# Mutating a minibinder against a Nocardia cyclase

The starting design is an 83-residue minibinder set against a cyclase from Nocardia, or possibly one domain of it. All structures and outcomes here come from a structural model and, though plausible, remain untested by experiment.

Target sequence: MTVQVAGDAPGSAASGSAVAITLTPAQESVPGSSNGFTVNNIHDLKVVTPDPTNATVTSASLSGGTVAGTVDTSGGVVTMSVPGPIAGGSTFTLPAETINTTAGTSGSITTTYAGTSYSDPGMTLTSNVQGPLGPLDVPISCYPSPAPTFTTTTIGG

Starting binder: MKISLKGVTVELKDGVIYVTVTGGKKKDVLKNIKGLITDIALIFYANDPEKAQNIFKQLKEFKLELDDDEDIDELDKIIKFVN

The binder leans on the target mainly with its first helix. There, Leu36 rests on target Leu133, Thr38 on target Phe37 and Pro132, and Asp39 on target Leu136. Leu42 bridges target Phe37 and Leu136, Ile43 covers target Leu136 and Pro139, and Asn47 reaches target Tyr118. From the first strand, Leu5 also meets target Leu133, while Phe56 of the second helix meets target Phe37.

Each round mutates the baseline, the best binder so far. Mutated residues always belong to the binder.

## Round 1: Leu36 to Val, Ala46 to Gly, Asn47 to Arg, Pro49 to Asn

These four mutations are predicted to destabilize the complex severely. The variant cannot be placed reliably, so its contacts are unknown. Valine may fall short of target Leu133, glycine may loosen the first helix near target Val138, and arginine may fit poorly beside target Tyr118. Position 49 also gives up a rigid proline that grazes target Asn35.

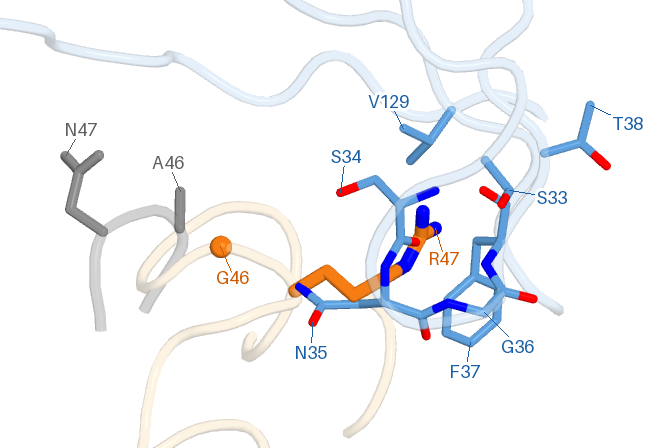
Asn47 to Arg and Ala46 to Gly, with the variant overlaid on the earlier pose near target Asn35, Phe37 and Val129 (old side chains gray, new orange, target blue). In every panel, a dashed line is a polar contact in that particular model; a bond that most other predictions lack is treated as absent in the text.

## Round 2: Leu42 to Met, Ile43 to Val, Gln53 to Phe, Phe56 to Asn

The modelled interaction gets weaker, and the binder's position becomes uncertain. Three hydrophobic contacts change together: methionine is more flexible than the leucine between target Phe37 and Leu136, valine offers target Pro139 less surface, and asparagine removes a ring from beside target Phe37. Phe53, in turn, cannot hydrogen-bond to nearby target Asn35. Any of these could contribute.

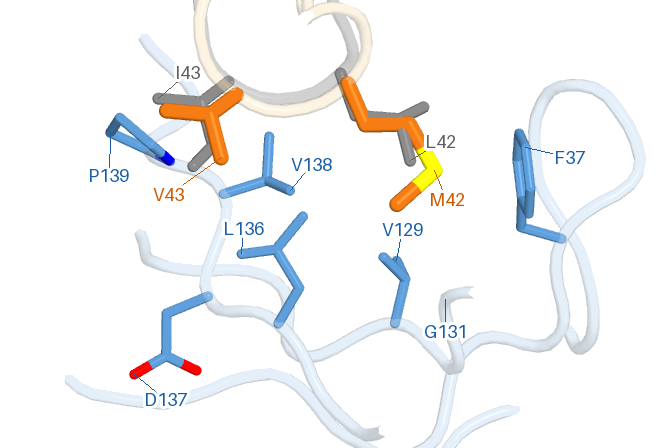
Leu42 to Met and Ile43 to Val, near target Phe37, Leu136 and Pro139.

## Round 3: Thr22 to Ser, Leu66 to Asp

Predicted binding is essentially unchanged, and the baseline stays. Both positions lie in loops with no lasting target contact before or after, which may explain why even exchanging a hydrophobic residue for a charged one is tolerated.

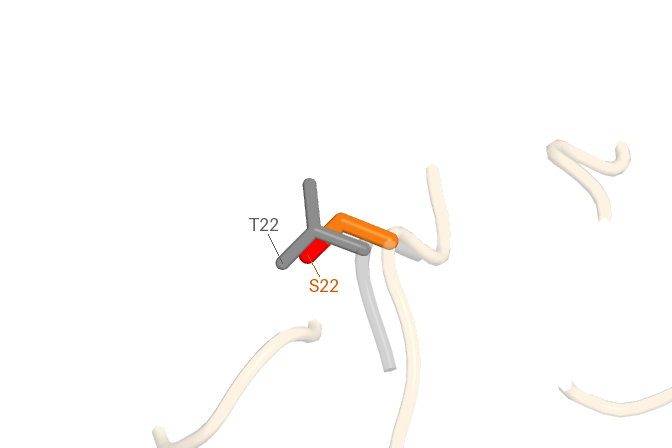
Thr22 to Ser, with the old binder overlaid on the new pose and no target residue close enough to draw.

## Round 4: Pro49 to Glu, Ala52 to Arg, Val82 to Ala

By the model, this variant is less likely to bind, and it has no dependable pose. Only Pro49, in the second helix, touches target Asn35 in the baseline, and only lightly. Ala52 in the same helix and Val82 near the chain's end make no regular target contact, so the interface offers little explanation.

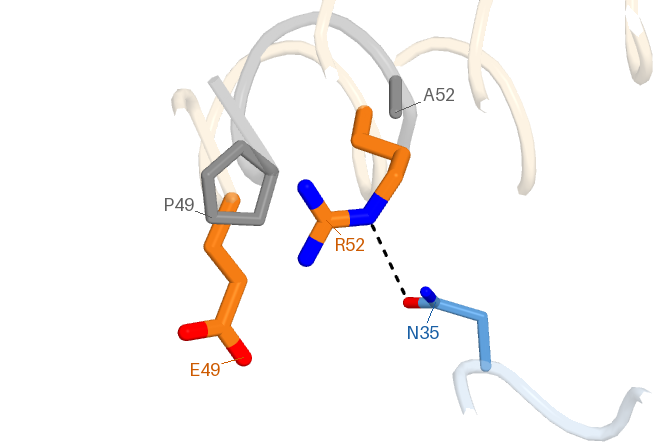
Ala52 to Arg and Pro49 to Glu, near target Asn35.

## Round 5: Leu42 to Ile, Ile43 to Leu, Gln53 to Asn

The swap and the shortened amide are predicted to impair binding, again leaving the pose unresolved. Leucine and isoleucine have the same size but branch differently, so the surface around target Leu136 may demand shape as well as hydrophobicity. Alternatively, Asn53 may be too short to reach target Asn35.

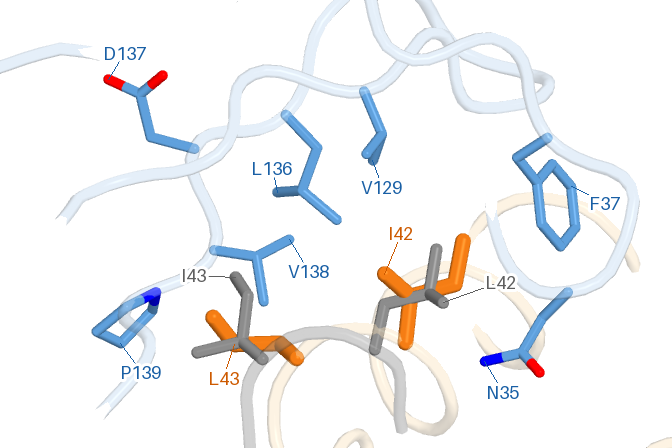
Leu42 to Ile and Ile43 to Leu, near target Phe37, Leu136 and Val138.

## Round 6: Ile3 to Arg, Asp67 to Pro

This pair is predicted to stabilize the complex greatly, and both mutations enter the baseline. On the first strand, Ile3 makes no sustained target contact, whereas the longer arginine just reaches target Leu136. Position 67 stays clear of the target, though proline could stiffen its loop. One faint contact hardly explains so large a gain, and neither mutation can be credited alone.

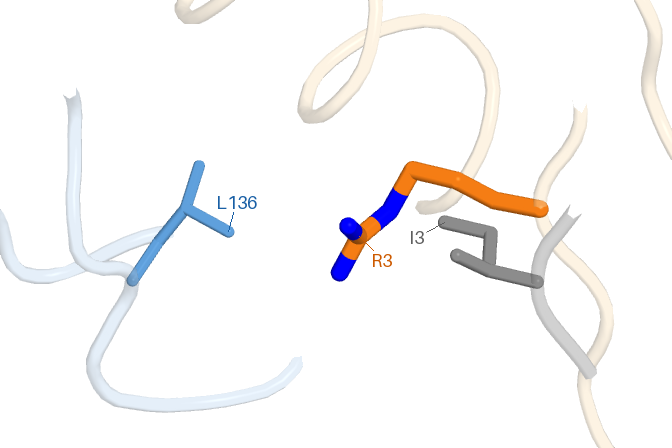
Ile3 to Arg, beside target Leu136.

## Round 7: Arg3 to Leu, Thr22 to Lys, Thr38 to Ile, Pro49 to Asp

By the score, the variant is level with the baseline and is not adopted. Ile38, branched like threonine, keeps the contacts with target Phe37 and Pro132. Asp49 and Gln53 gain hydrogen bonds to target Asn35, which Leu42 now also touches, and Lys31 meets target Leu133. Leu3 loses the light touch on target Leu136, and Lys22 remains outside the interface. Extra contacts thus need not bring a gain, and Arg3 appears replaceable in this setting.

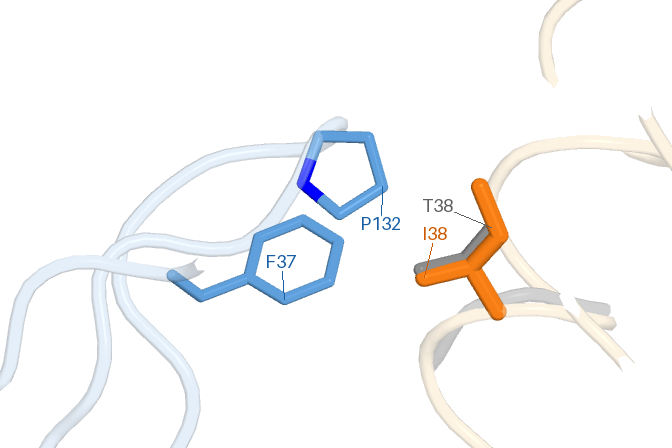
Thr38 to Ile, against target Phe37 and Pro132.

## Round 8: Arg3 to Phe, Thr38 to Asn, Pro49 to Asn

Here the modelled interaction gets much weaker, and no trustworthy pose emerges. Unlike threonine or isoleucine, Asn38 has no methyl group to lay against the rings of target Phe37 and Pro132, a plausible cost. The changes at the rim, Phe3 and Asn49, may share responsibility.

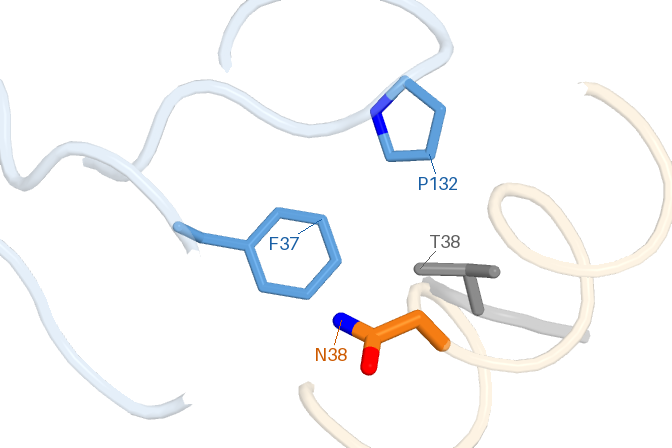
Thr38 to Asn, near target Phe37 and Pro132.

## Round 9: Thr38 to Trp, Leu42 to Gln, Pro49 to Asn

The result is far inferior by the score. Trp38 still lies against target Phe37 and Pro132, and Asn49 still brushes target Asn35. Gln42 retains target Leu136 but trades the contact with target Phe37 for a hydrogen bond to target Asn35. Gln53 shifts its own bond off that residue's backbone. A polar amide probably substitutes poorly for leucine in this hydrophobic patch, although tryptophan's bulk or Asn49, now present in three heavy losses, could also matter.

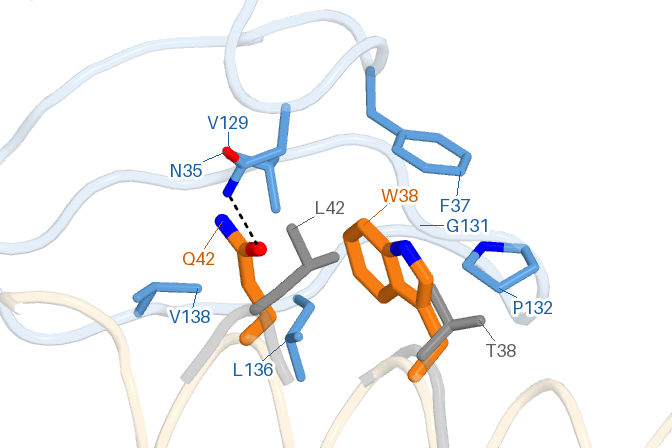
Leu42 to Gln and Thr38 to Trp, near target Asn35, Phe37, Pro132 and Leu136.

## Round 10: Leu5 to Tyr, Thr20 to Ser, Leu30 to Glu

Together these are predicted to improve binding, and all three are carried forward. Tyr5 inherits leucine's contact with target Leu133, and its broad ring may cover that side chain better. Ser20 in the third strand and Glu30 in the first helix stay off the target, like their predecessors, but could help through the binder's fold.

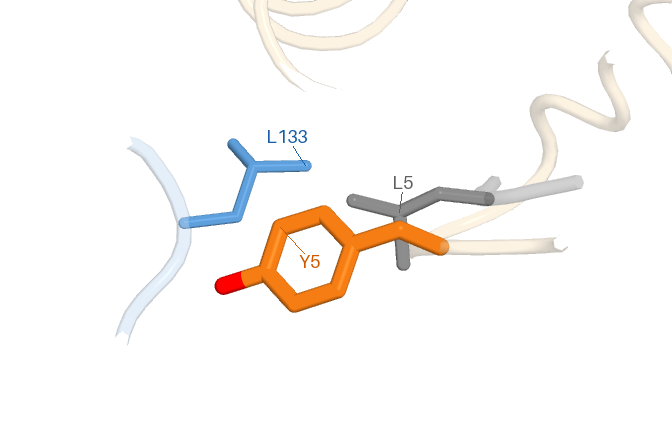
Leu5 to Tyr, against target Leu133.

## Round 11: Ile17 to Leu, Phe44 to Val, Leu59 to Ala, Leu66 to Tyr

The modelled interaction gets stronger, making this variant the baseline. None of the four positions holds a target contact before or after, yet the interface shifts. Binder Tyr45 comes to rest on target Asn35, Phe56 leaves target Phe37, and Gln53 loses its hydrogen bond to the backbone of target Asn35. Smaller side chains at 44 and 59 may let the two helices settle differently, though the changes in the third strand (17) and loop (66) cannot be separated from them.

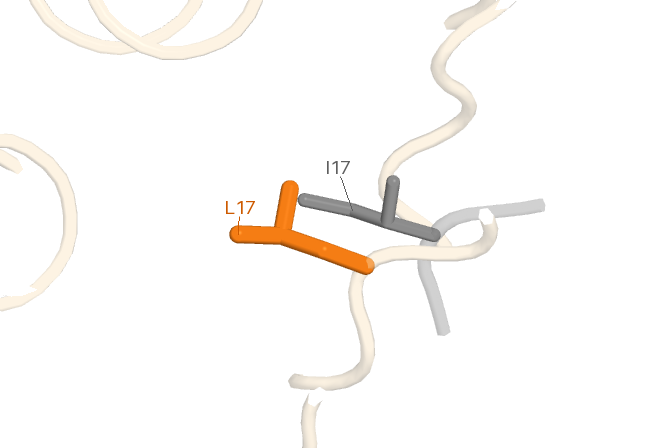
Ile17 to Leu, with no target residue near enough to show.

## Round 12: Asp71 to Glu, Lys77 to Ile

These mutations leave the predicted stability of the complex about the same and are not kept. Position 71, in a loop, and position 77, in the fourth strand, remain outside the interface, so the target seems indifferent to the longer acid and the lost positive charge.

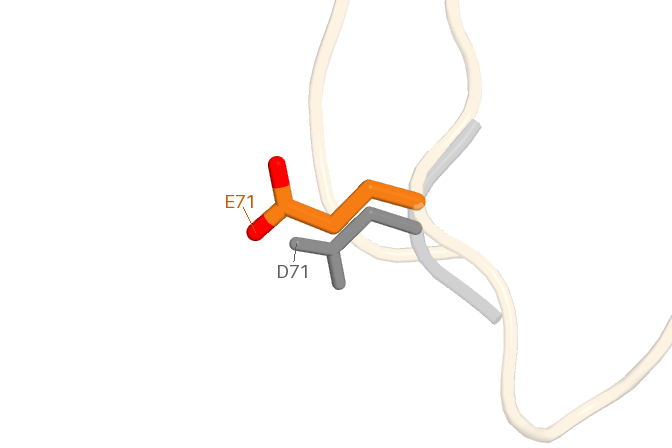
Asp71 to Glu, with no target residue within drawing range.

## Round 13: Arg3 to Lys, Gly35 to Leu, Thr38 to Phe, Asp39 to Glu

This combination is much less likely to bind, by the model, and its placement is unreliable. Lys3 preserves the charge, but the other mutations all enlarge the first helix's binding face. Binder Gly35 skims target Pro132 and Leu133, Thr38 abuts the same loop, and Asp39 lies against target Leu136. Added bulk here may hold the helix away from the target.

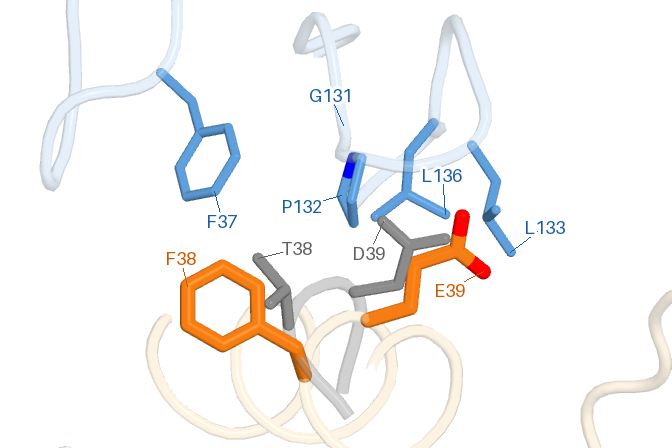
Thr38 to Phe and Asp39 to Glu, near target Phe37, Pro132 and Leu136.

## Round 14: Pro49 to Glu, Asp71 to Glu, Lys77 to Ile

The score shows no real difference, so the baseline stands. None of these positions engages the target in either design. Since the variant differs from that of round 12 only by Glu49, this mutation looks neutral here. That points toward Arg52 or Ala82 in round 4, although the baseline was different then.

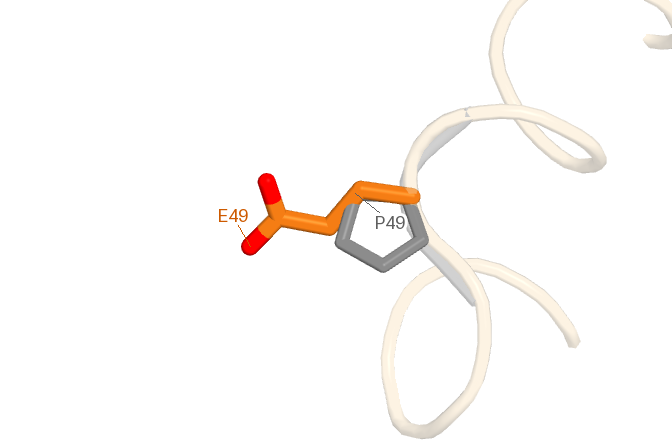
Pro49 to Glu, with no target residue close enough to appear.

## Round 15: Asn32 to Gln, Gly35 to Ile, Asp39 to Ile, Leu42 to Tyr

These first-helix mutations are predicted to impair binding sharply, and the model settles on no clear pose. Gln32 lengthens a residue that grazes target Leu133, while Ile35 may crowd the same loop. Ile39 and Tyr42 might seem suited to target Leu136 and Phe37, but their shapes may not fit the available space.

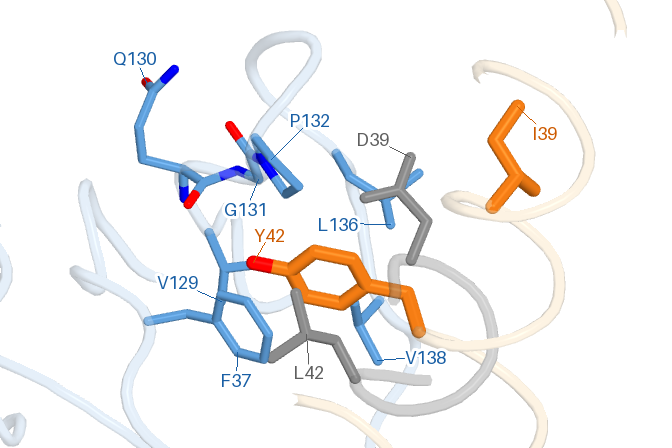
Leu42 to Tyr and Asp39 to Ile, near target Phe37, Val129 and Leu136.

## Round 16: Arg3 to Gln, Gly35 to Ser, Leu42 to Pro, Gln53 to Tyr

A large destabilization of the complex is predicted, with the binder's position left in doubt. Proline probably distorts the first helix while removing the leucine that bridges target Phe37 and Leu136. Tyr53 replaces the amide that hydrogen-bonds to target Asn35, Ser35 adds a side chain beside target Pro132, and Gln3 removes a charge at the rim.

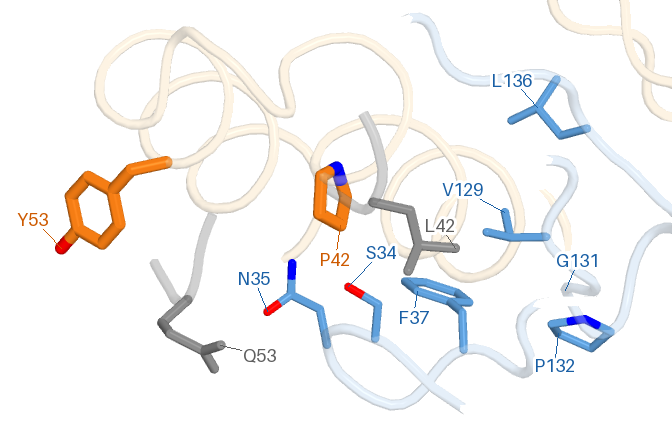
Leu42 to Pro and Gln53 to Tyr, near target Asn35, Phe37 and Leu136.

## The resulting design and what the target favors

The best design is that of round 11, which includes the mutations of rounds 6 and 10. It is far superior to the start by the score, and its interface is predicted with confidence.

Final binder: MKRSYKGVTVELKDGVLYVSVTGGKKKDVEKNIKGLITDIALIVYANDPEKAQNIFKQAKEFKLEYPDDEDIDELDKIIKFVN

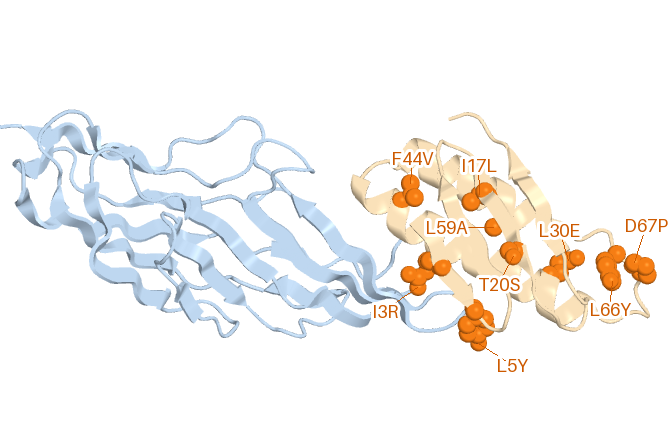
The final complex, with the target pale blue, the binder pale orange and side chains that differ from the start as orange spheres.

The predictions favor preserving the first helix's binding face and adjusting its surroundings. Mutations were tested in groups, so preferences at single positions remain inferences.

At the center, the model prefers leucine at 42, spanning target Phe37 and Leu136, with Ile43 and Asp39 also on target Leu136. Every variant that replaces Leu42 fares worse. Position 38 suits a compact, branched side chain, threonine or isoleucine, against target Phe37 and Pro132. Target Leu133 takes hydrophobic cover from Leu36 and Tyr5. At the edge, Asn47 meets target Tyr118, while target Asn35 receives a hydrogen bond from the amide of Gln53 and contacts from the rings of Tyr45 and Phe56.

The predictions argue against adding a side chain at binder Gly35, placing large rings or asparagine at 38, introducing asparagine at 49, or trading hydrophobic contact at 42 for a hydrogen bond. They favor exploring the rim and the residues behind the interface, where most of the retained mutations lie.